# A minibinder for a THD domain-containing protein

The target is a THD domain-containing protein from Pocilloporidae.

Target sequence: MAFLEVKILLSCVFLIYTNVEAAPSPKVRQDPYRPLGHIEASSLREVSYEKGQEITDWDMENGYSLLEGGMIYTDGHLKVPEDGVYYIYAQLYFHSTGRVRVFKNYEEPLTMANYPDVSEGSKYAGGAFRLEAGDTISLVAATSVKLYMAPYHSYFGAFLLQ

Starting binder sequence: GVRMMRFFITLINEDTGRKVQLVVTVNVEDGDSMVEVQRKIMQEVAERALDELMEATSVDIEPLD

A model of the two together, with the target as the first chain:
């Protein structure tokens, strides 16, 4: 049961934006939840990607995926709402050899899952990286790869450490 | 009193089909009307995702708590 669906007119957005500071007291930020996104695949099938193709076949709405603290998910990527050091990770279940890179802002590689074995299996990559508010995290095939896109096999995420 | 409540937000551009999703938390006070709660939610969304909000044609709001 939806709480409300709201049609937005541009004038309504403008009015909200220009009157945000009319509230009686200043907002302490303080969403008590730190920014976190954990995004799982859910198609339950092998998907082939070509070199340079962004992996966008994720499912924010399945029961394994979650968002907290204003972390934004759109079009296969996460966008962070705050400056800070984030732990960023990916796991991919490979049905082929290959490499998948994790990128900041579509251009800066952060880490890579490299799977060299002809037998299927998973590879995990992750690390801590300083980000600025508005930075995006996305996954891109660095080679042709075949991935099993299913819950707890292929996923990625990020959360604020400090 | 006051309760912290979480809401799952989907911003939708119906012309392109783009969806943008986030979770925001607001303080809901005893006596807040539905309109007042919605205003608090949209303030948080605007603070975090103003560009995405300005491109959206509709907003879906689902309580999580």
């Amino acid at each position: 049961m939806a709480f409300l669906e709201v049609k937005i007119l541009l004038s309504c957005v403008f009015l909200i934006y220009t009157n945000v500071e009319a509230a009686p007291s200043p907002k302490v930020r303080q969403d008590p939840y730190r920014p976190l996104g954990h995004i799982e695949a859910s198609s339950l099938r092998e998907v082939s990607y070509e070199k340079g193709q962004e992996i966008t076949d994720w499912d924010m709405e399945n029961g394994y995926s979650l968002l907290e603290g204003g972390m934004i998910y759109t079009d296969g990527h996460l966008k962070v709402p705050e400056d800070g050091v984030y732990y960023i990770y990916a796991q991919l279940y490979f049905h082929s050899t290959g490499r998948v890179r994790v990128f900041k802002n579509y251009e800066e590689p952060l880490t890579m899952a490299n799977y060299p074995d002809v037998s299927e299996g998973s590879k995990y990559a992750g690390g801590a990286f300083r980000l600025e508010a508005g930075d995006t995290i996305s996954l891109v095939a660095a080679t042709s790869v075949k991935l099993y896109m299913a819950p707890y096999h292929s996923y990625f995420g990020a959360f604020l450490l400090q | 009193g006051v309760r912290m409540m979480r809401f799952f937000i989907t911003l939708i551009n119906e012309d392109t089909g783009r969806k943008v999703q986030l979770v925001v938390t607001v303080n809901v006070e005893d006596g807040d009307s539905m309109v007042e709660v919605q205003r608090k939610i949209m303030q948080e969304v605007a603070e975090r995702a103003l560009d995405e909000l300005m491109e959206a044609t509709s907003v879906d709001i689902e309580p999580l708590d």

All structures and changes in binding described here are computed predictions, and none has been tested by experiment.

## Binder strands 2 and 3 and the intervening helix

The first variant carries D60P, in strand 3 of the binder, and is a far poorer predicted binder than the starting design. D60 lies near the target's E5, so removing its negative charge might be expected to help. Proline, however, finds no consistent partner, and the binder sits differently on the target. Proline restricts the backbone and lacks an amide hydrogen, which probably disturbs the strand just where the neighboring I61 forms backbone hydrogen bonds with the target. The starting design remains the parent sequence, the one on which the next edit is made.

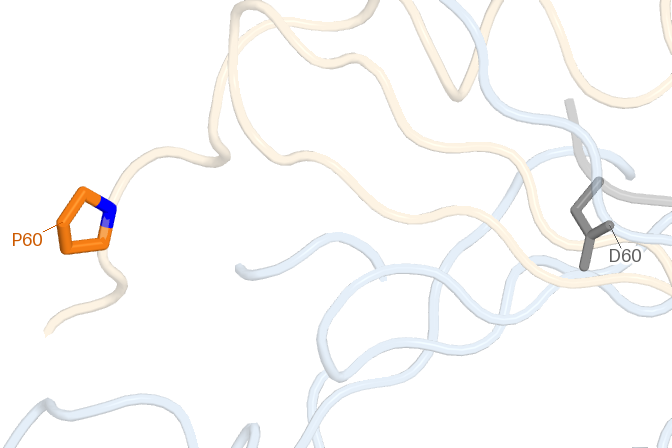
D60P, with the old binder laid onto the new pose, the old side chain in gray and the new one in orange; target residues, blue in the close-ups, are here too distant to be drawn. Here and below, any dashes link polar atoms that lie close in one sampled model; only those that persist from model to model count as bonds in the text.

E47R, in helix 1, is predicted to be tolerated, with no clear gain or loss. The glutamate only grazes the target's K27, and the arginine is just as loosely associated with the target's V20. Elsewhere, binder R18 and P63 lose their packing against target D75 and F3, respectively. A side chain so lightly engaged can apparently reverse its charge at little cost. The edit is not kept.

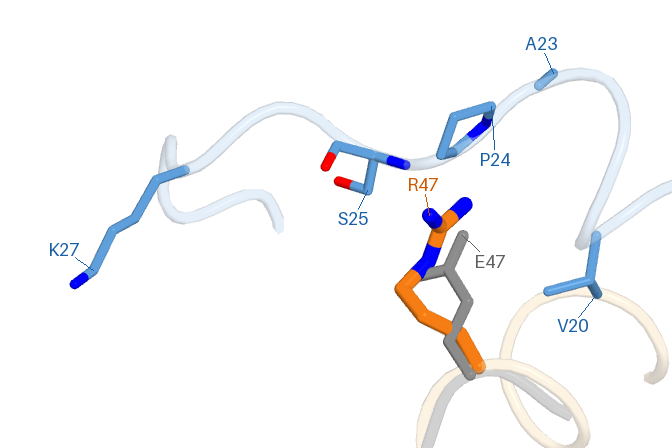
E47R, shown with target residues V20, A23, P24, S25 and K27.

With T25A, in strand 2, the design becomes a better predicted binder. Threonine hydrogen-bonds to the target's D31 and rests against P32 and Y33 in the same loop. Alanine makes a backbone hydrogen bond to D31 and lies against both D31 and Y33, while binder R48 gains a contact with target G70. The threonine hydroxyl is evidently dispensable, and a smaller side chain may let the strand settle more snugly against this loop. T25A enters the parent sequence.

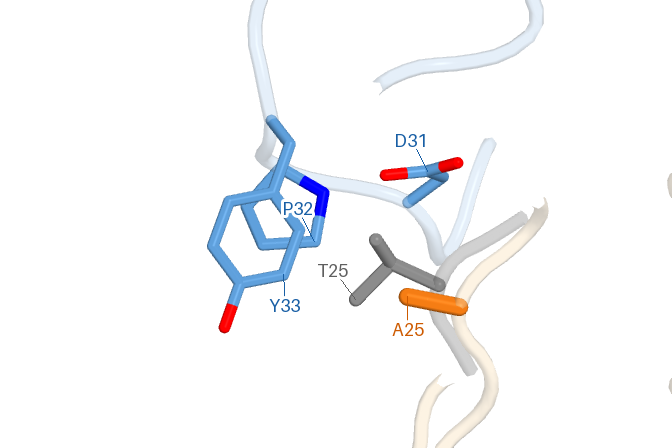
T25A beside the target's D31, P32 and Y33.

I61F, in strand 3, leaves predicted binding about where it was. In the current parent sequence, isoleucine makes only glancing contact with target L4, E5, V6 and I8. The larger phenylalanine presses against V6 and I8, but binder M34 loses its contact with L4, and binder Q38 its contact with V6. The ring seems to redistribute the packing along this hydrophobic stretch of the target without improving it overall. I61 is retained.

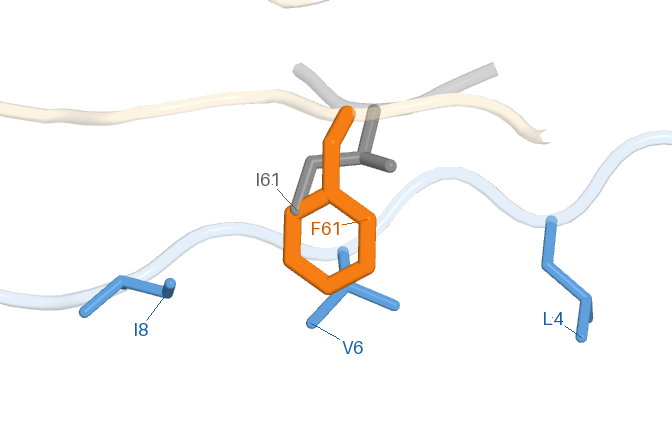
I61F with L4, V6 and I8 of the target.

The same side chain in strand 2, introduced by L22F, is predicted to be severely damaging. Leucine fits against the target's G70 and I72, whereas the phenylalanine variant cannot be placed on the target with any confidence. There are therefore no new contacts to interpret. Contact with a glycine implies a close approach to the target's backbone, and there may be too little room for a rigid aromatic ring. The parent sequence keeps L22.

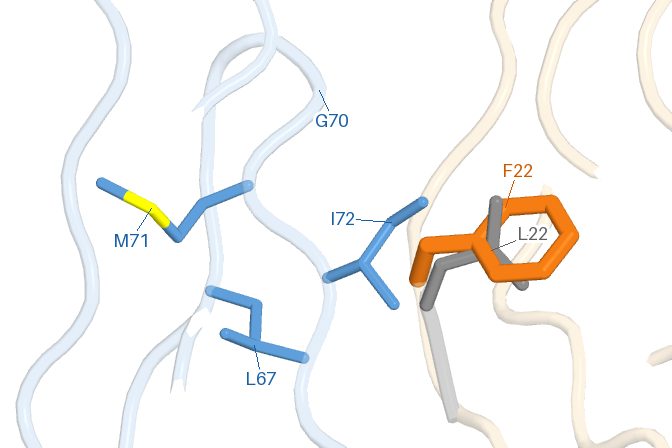
L22F and target residues L67, G70, M71 and I72.

V59D, in strand 3, gives a much poorer predicted binder. Valine lightly brushes target V6, K7 and I8, and with aspartate in its place no reliable arrangement of the complex emerges. Although the target's lysine might seem a partner for an acid, the residues flanking it are hydrophobic. Aspartate is costly to strip of water and is also less suited to a strand than valine, and either property could contribute. The edit is discarded.

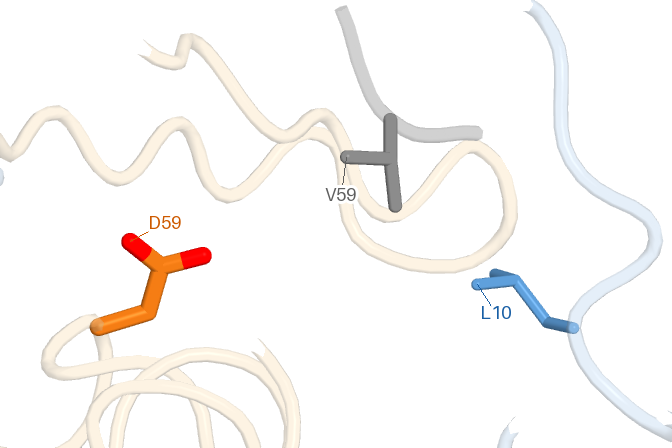
V59D, with the variant laid onto the earlier design's pose and the target's L10 drawn.

## The binder's helices and C-terminus

R48W, at the end of helix 1, is predicted to be strongly damaging. Arginine touches target G70 but also brings its positive charge close to target R29. Tryptophan removes that repulsion and spreads across the target's K27, R29 and P81. At the same time, the hydrogen bonds from binder R18 to target T74 and from binder A25 to target D31 disappear, as does the contact of binder Q38 with target V6. Making room for the indole may shift the binder enough to loosen distant parts of the interface. The parent sequence is unchanged.

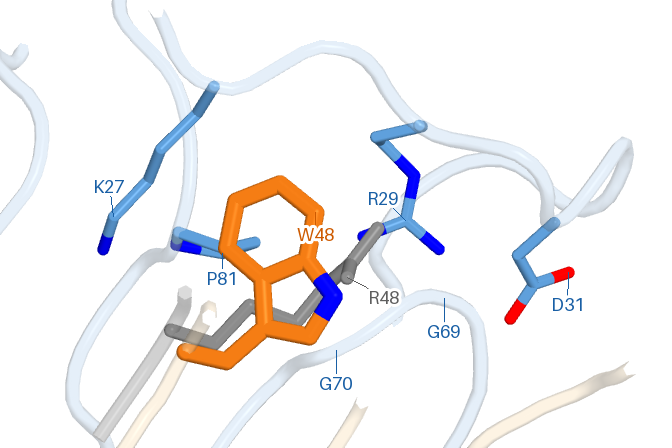
R48W among the target's K27, R29, D31, G69, G70 and P81.

The variant with D65W, at the binder's C-terminus, is a far poorer predicted binder. Neither aspartate nor tryptophan has a lasting contact with the target, so the local contacts do not explain the result. The losses lie elsewhere: binder R6 gives up its salt bridge to target E68, and binder A25 loses both its backbone hydrogen bond to target D31 and its packing against Y33. How the terminal residue causes this is unclear. D65 stays.

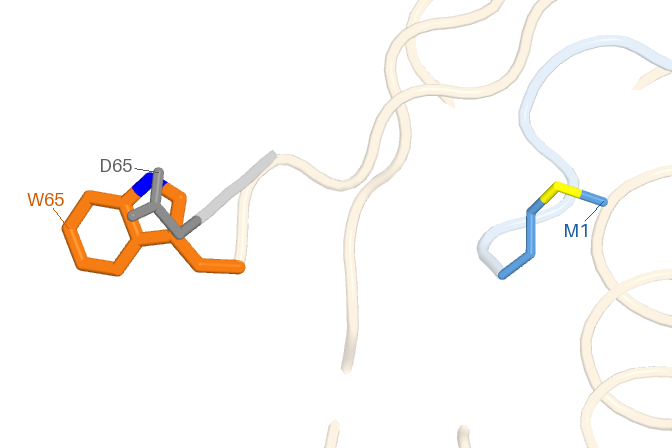
D65W, shown with the target's M1.

Shortening a side chain in helix 2 through L50V is predicted to be neutral. Leucine and valine both lean on Y17 in a helix of the target, which suggests that either aliphatic group gives the ring enough nonpolar surface. Binder E47 gains a salt bridge to target K27, while binder M34 loses touch with target L4. With no net advantage, the edit is not carried forward.

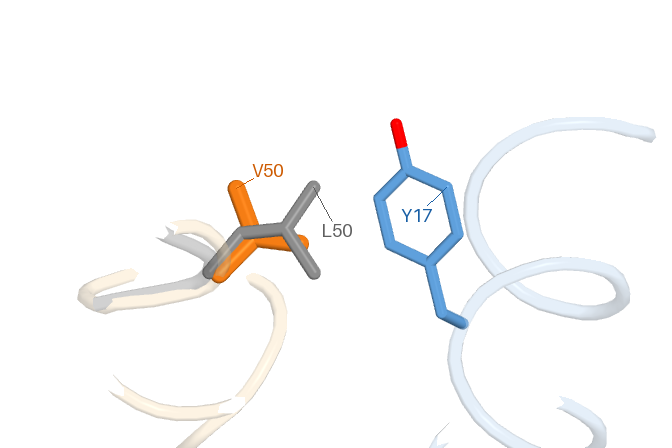
L50V next to Y17 of the target.

M54L, also in helix 2, yields neither a better nor a poorer predicted binder. Methionine has no persistent partner in this parent sequence, whereas leucine meets the target's V13. The pairing is chemically well matched, but a small added hydrophobic contact seems insufficient to change the outcome. The parent sequence retains M54.

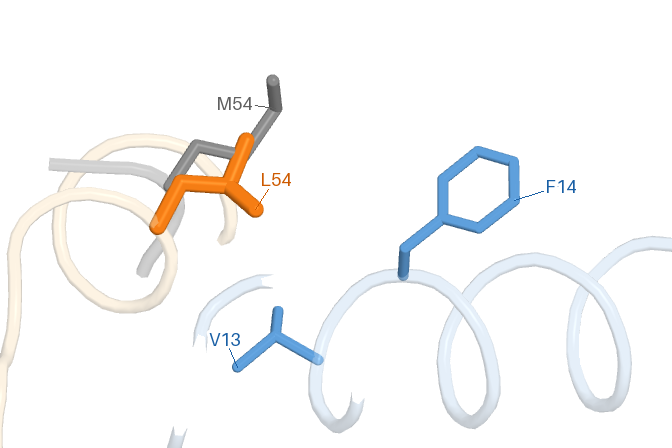
M54L with target residues V13 and F14.

Back in helix 1, R48V is predicted to be advantageous. Valine gives up arginine's contact with target G70, removes the positive charge near target R29, and nestles against R29 and P81. The proline ring and the methylene groups of the target's arginine both offer surfaces that suit a small nonpolar residue. New contacts also form between binder V23 and target E68, binder E44 and target Q30, and binder S58 and target K7, although binder Q38 parts from target V6.

The comparison with R48W is instructive. Tryptophan also removes the charge and reaches R29 and P81, yet has the opposite predicted effect. The likeliest reading is that relief from repulsion pays only when the replacement is compact enough to leave the rest of the interface seated. R48V joins T25A in the parent sequence.

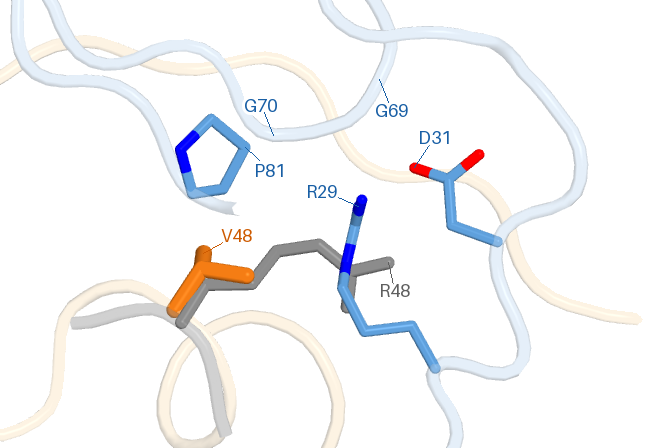
R48V among the target's R29, D31, G69, G70 and P81.

On this T25A+R48V background, E47R is again predicted to be tolerated without benefit. Here the glutamate forms a salt bridge with target K27. Arginine exchanges it for packing against target R29, and binder S58 loses its contact with target K7. Such indifference to a charge reversal suggests that the salt bridge contributes little, as is common for ion pairs exposed to water. E47 is kept.

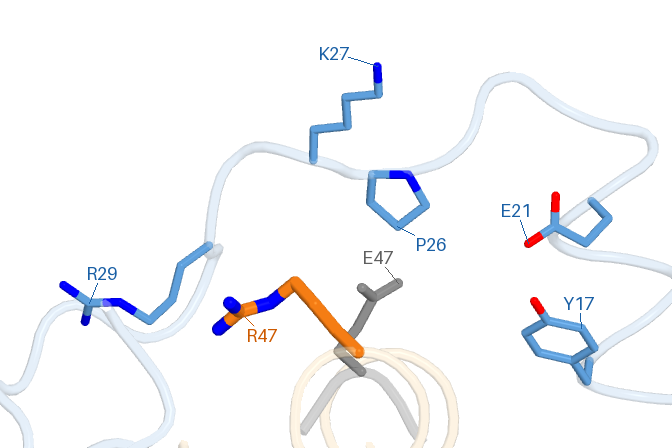
E47R with the target's Y17, E21, P26, K27 and R29.

## The strand pairings and their neighbors

V23M, in strand 2, makes the design a much poorer predicted binder. Methionine preserves valine's contacts with target L67 and E68, as well as the main-chain hydrogen bond to target G70. Farther away, the salt bridge from binder R6 to target E68 and the contact of binder S58 with target K7 are lost, while binder E47 and I61 gain contacts with target R29 and L4, respectively. The longer side chain may interfere with the pairing of R6 and E68, though the contacts only partly account for so large an effect. V23 remains in place.

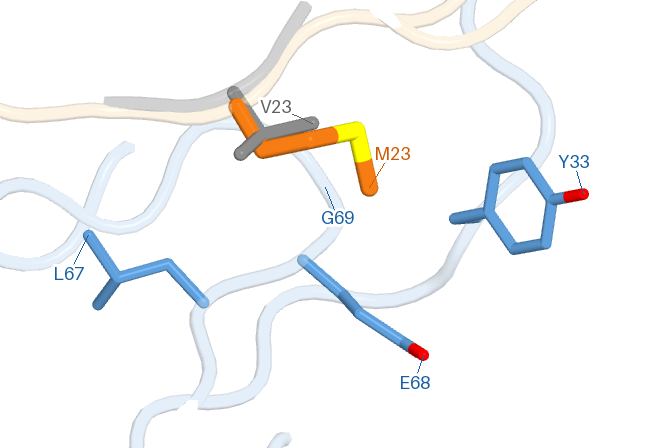
V23M beside target residues Y33, L67, E68 and G69.

In strand 3, T57W is predicted to be highly damaging. Threonine makes no regular contact with the target, yet the tryptophan variant has no dependable modeled position on it. The contacts offer no explanation. The bulky ring might obstruct the target's approach or disturb the binder's own strand, where β-branched threonine is a natural fit. The edit is dropped.

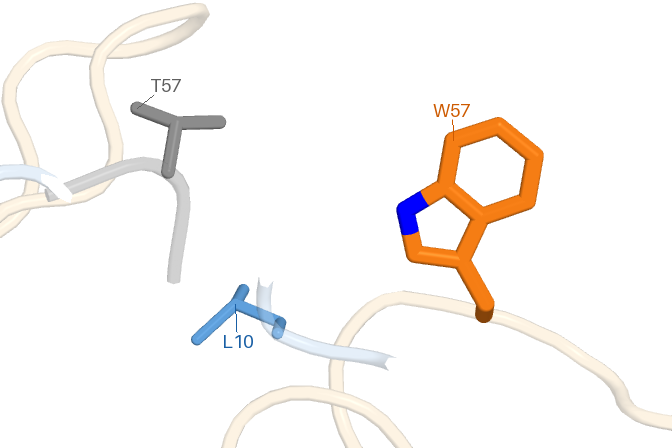
T57W, with the variant superimposed on the earlier design's pose, near the target's L10.

V59M has little effect on predicted binding. Like valine, methionine lies against target I8 and maintains a main-chain hydrogen bond with target V6, and binder I61 gains a contact with target L4. Set beside V59D, this result suggests that position 59 depends more on nonpolar character than on exact shape. It also contrasts with V23M, where the same exchange is predicted to be costly. The parent sequence keeps V59.

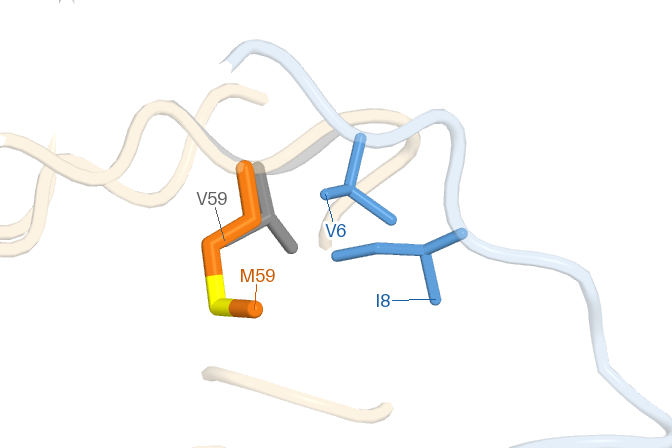
V59M with V6 and I8 of the target.

The R18L variant, altered in strand 2, is about as good a predicted binder as the parent sequence. Arginine hydrogen-bonds to target T74 and forms a salt bridge with target D75, whereas leucine only skims these residues. Binder I61 again picks up target L4. Either the polar contacts are worth little once the cost of displacing water is paid, or the added packing makes up for them. R18 is retained.

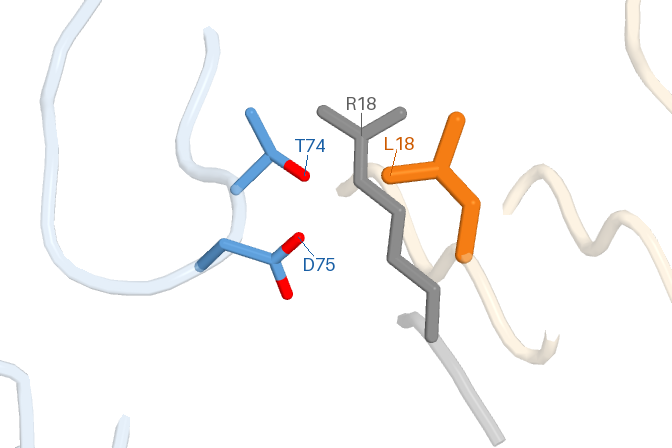
R18L alongside the target's T74 and D75.

Q38Y, in helix 1, is predicted to be tolerated but brings no gain. Glutamine rests on the target's L4 in this comparison, and tyrosine rests on V6 of the same target strand. The ring appears to trade one hydrophobic neighbor for another, and the edit is not adopted.

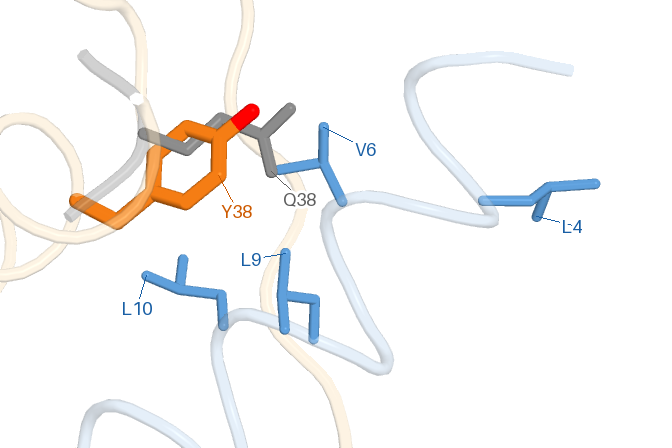
Q38Y with target residues L4, V6, L9 and L10.

The same exchange in strand 2, Q21Y, produces a better predicted binder. Glutamine contacts target M60, hydrogen-bonds to target E61 and pairs through its backbone with target Y73. Tyrosine preserves all of these interactions and adds packing against E61 and Y73. It probably suits this mixed polar and nonpolar patch because it offers a broad ring while remaining able to donate a hydrogen bond. Q21Y is added to the parent sequence.

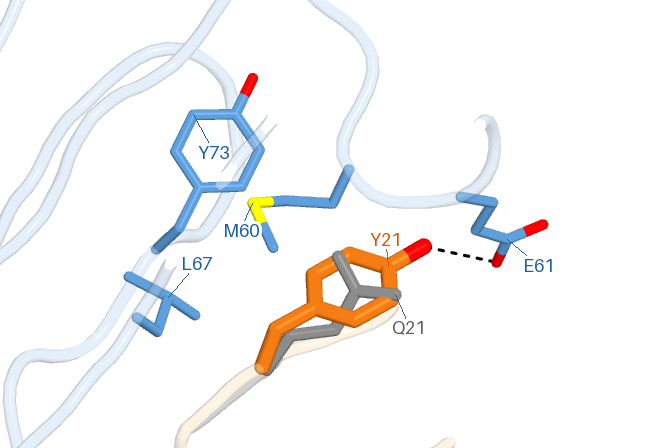
Q21Y among the target's M60, E61, L67 and Y73.

M34I, in helix 1, leaves predicted binding essentially unchanged. Methionine reaches target L4, while the shorter, branched isoleucine has no sustained contact, and binder E62 also loses its hold on target F3. These particular contacts near the target's N-terminus appear to be expendable. The edit is not kept.

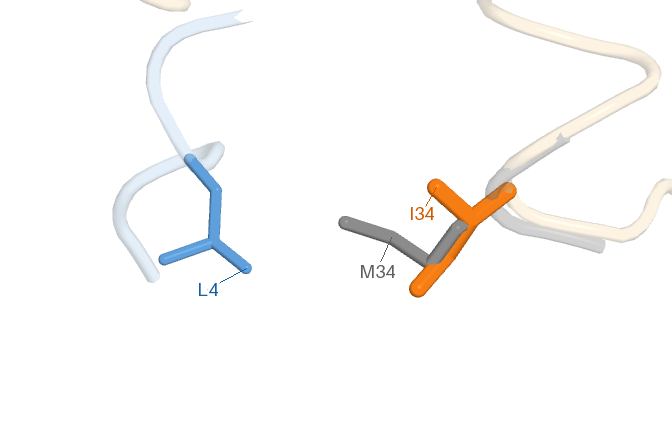
M34I, shown with the target's L4.

## The interface as a whole

The best design of the series is Q21Y+T25A+R48V, a far better predicted binder than the starting design, and its interface is modeled with confidence.

Final binder sequence: GVRMMRFFITLINEDTGRKVYLVVAVNVEDGDSMVEVQRKIMQEVAEVALDELMEATSVDIEPLD

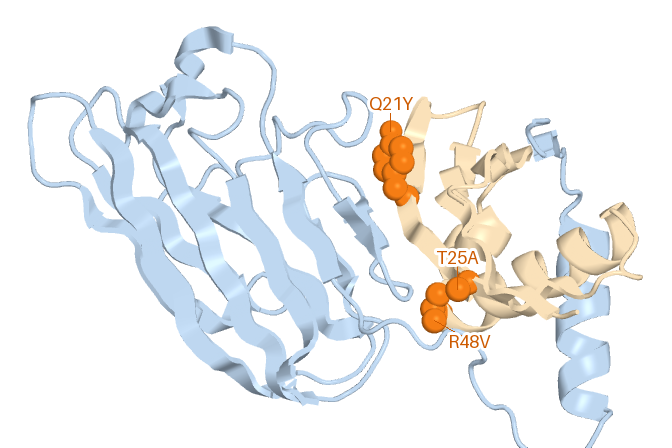
The whole final complex, with the target in pale blue, the binder in pale orange and the side chains changed by Q21Y+T25A+R48V as orange spheres.

The predictions favor a binder that pairs with this target through its backbone, with strand 2 bonded to target G70, Y73 and T74, and strand 3 to target L4 and V6. Along binder strand 2, side-chain size matters from one position to the next. The preferred set is tyrosine at 21 against target M60, E61 and Y73, leucine at 22 against target I72, valine at 23 against target L67 and E68, and alanine at 25 against the target's D31–Y33 loop. Elsewhere on the binder, position 48 does best with a compact, uncharged residue facing target R29 and P81, and position 59 with a nonpolar one facing target I8. Aliphatic residues in helix 2 cover the target's L10, V13 and Y17. The salt bridge from binder R6 to target E68 seems worth preserving, since its loss accompanies large predicted setbacks, although no variant tests it alone.

Binder positions 18, 34, 38, 47, 50, 54 and 61 accept the replacements tried, without predicted gain. The predictions disfavor phenylalanine at 22, methionine at 23, aspartate at 59, proline at 60, and tryptophan at 48, 57 or 65. Added bulk is favored where, as at position 21, it extends the contact surface while keeping the existing hydrogen bonds and packing intact.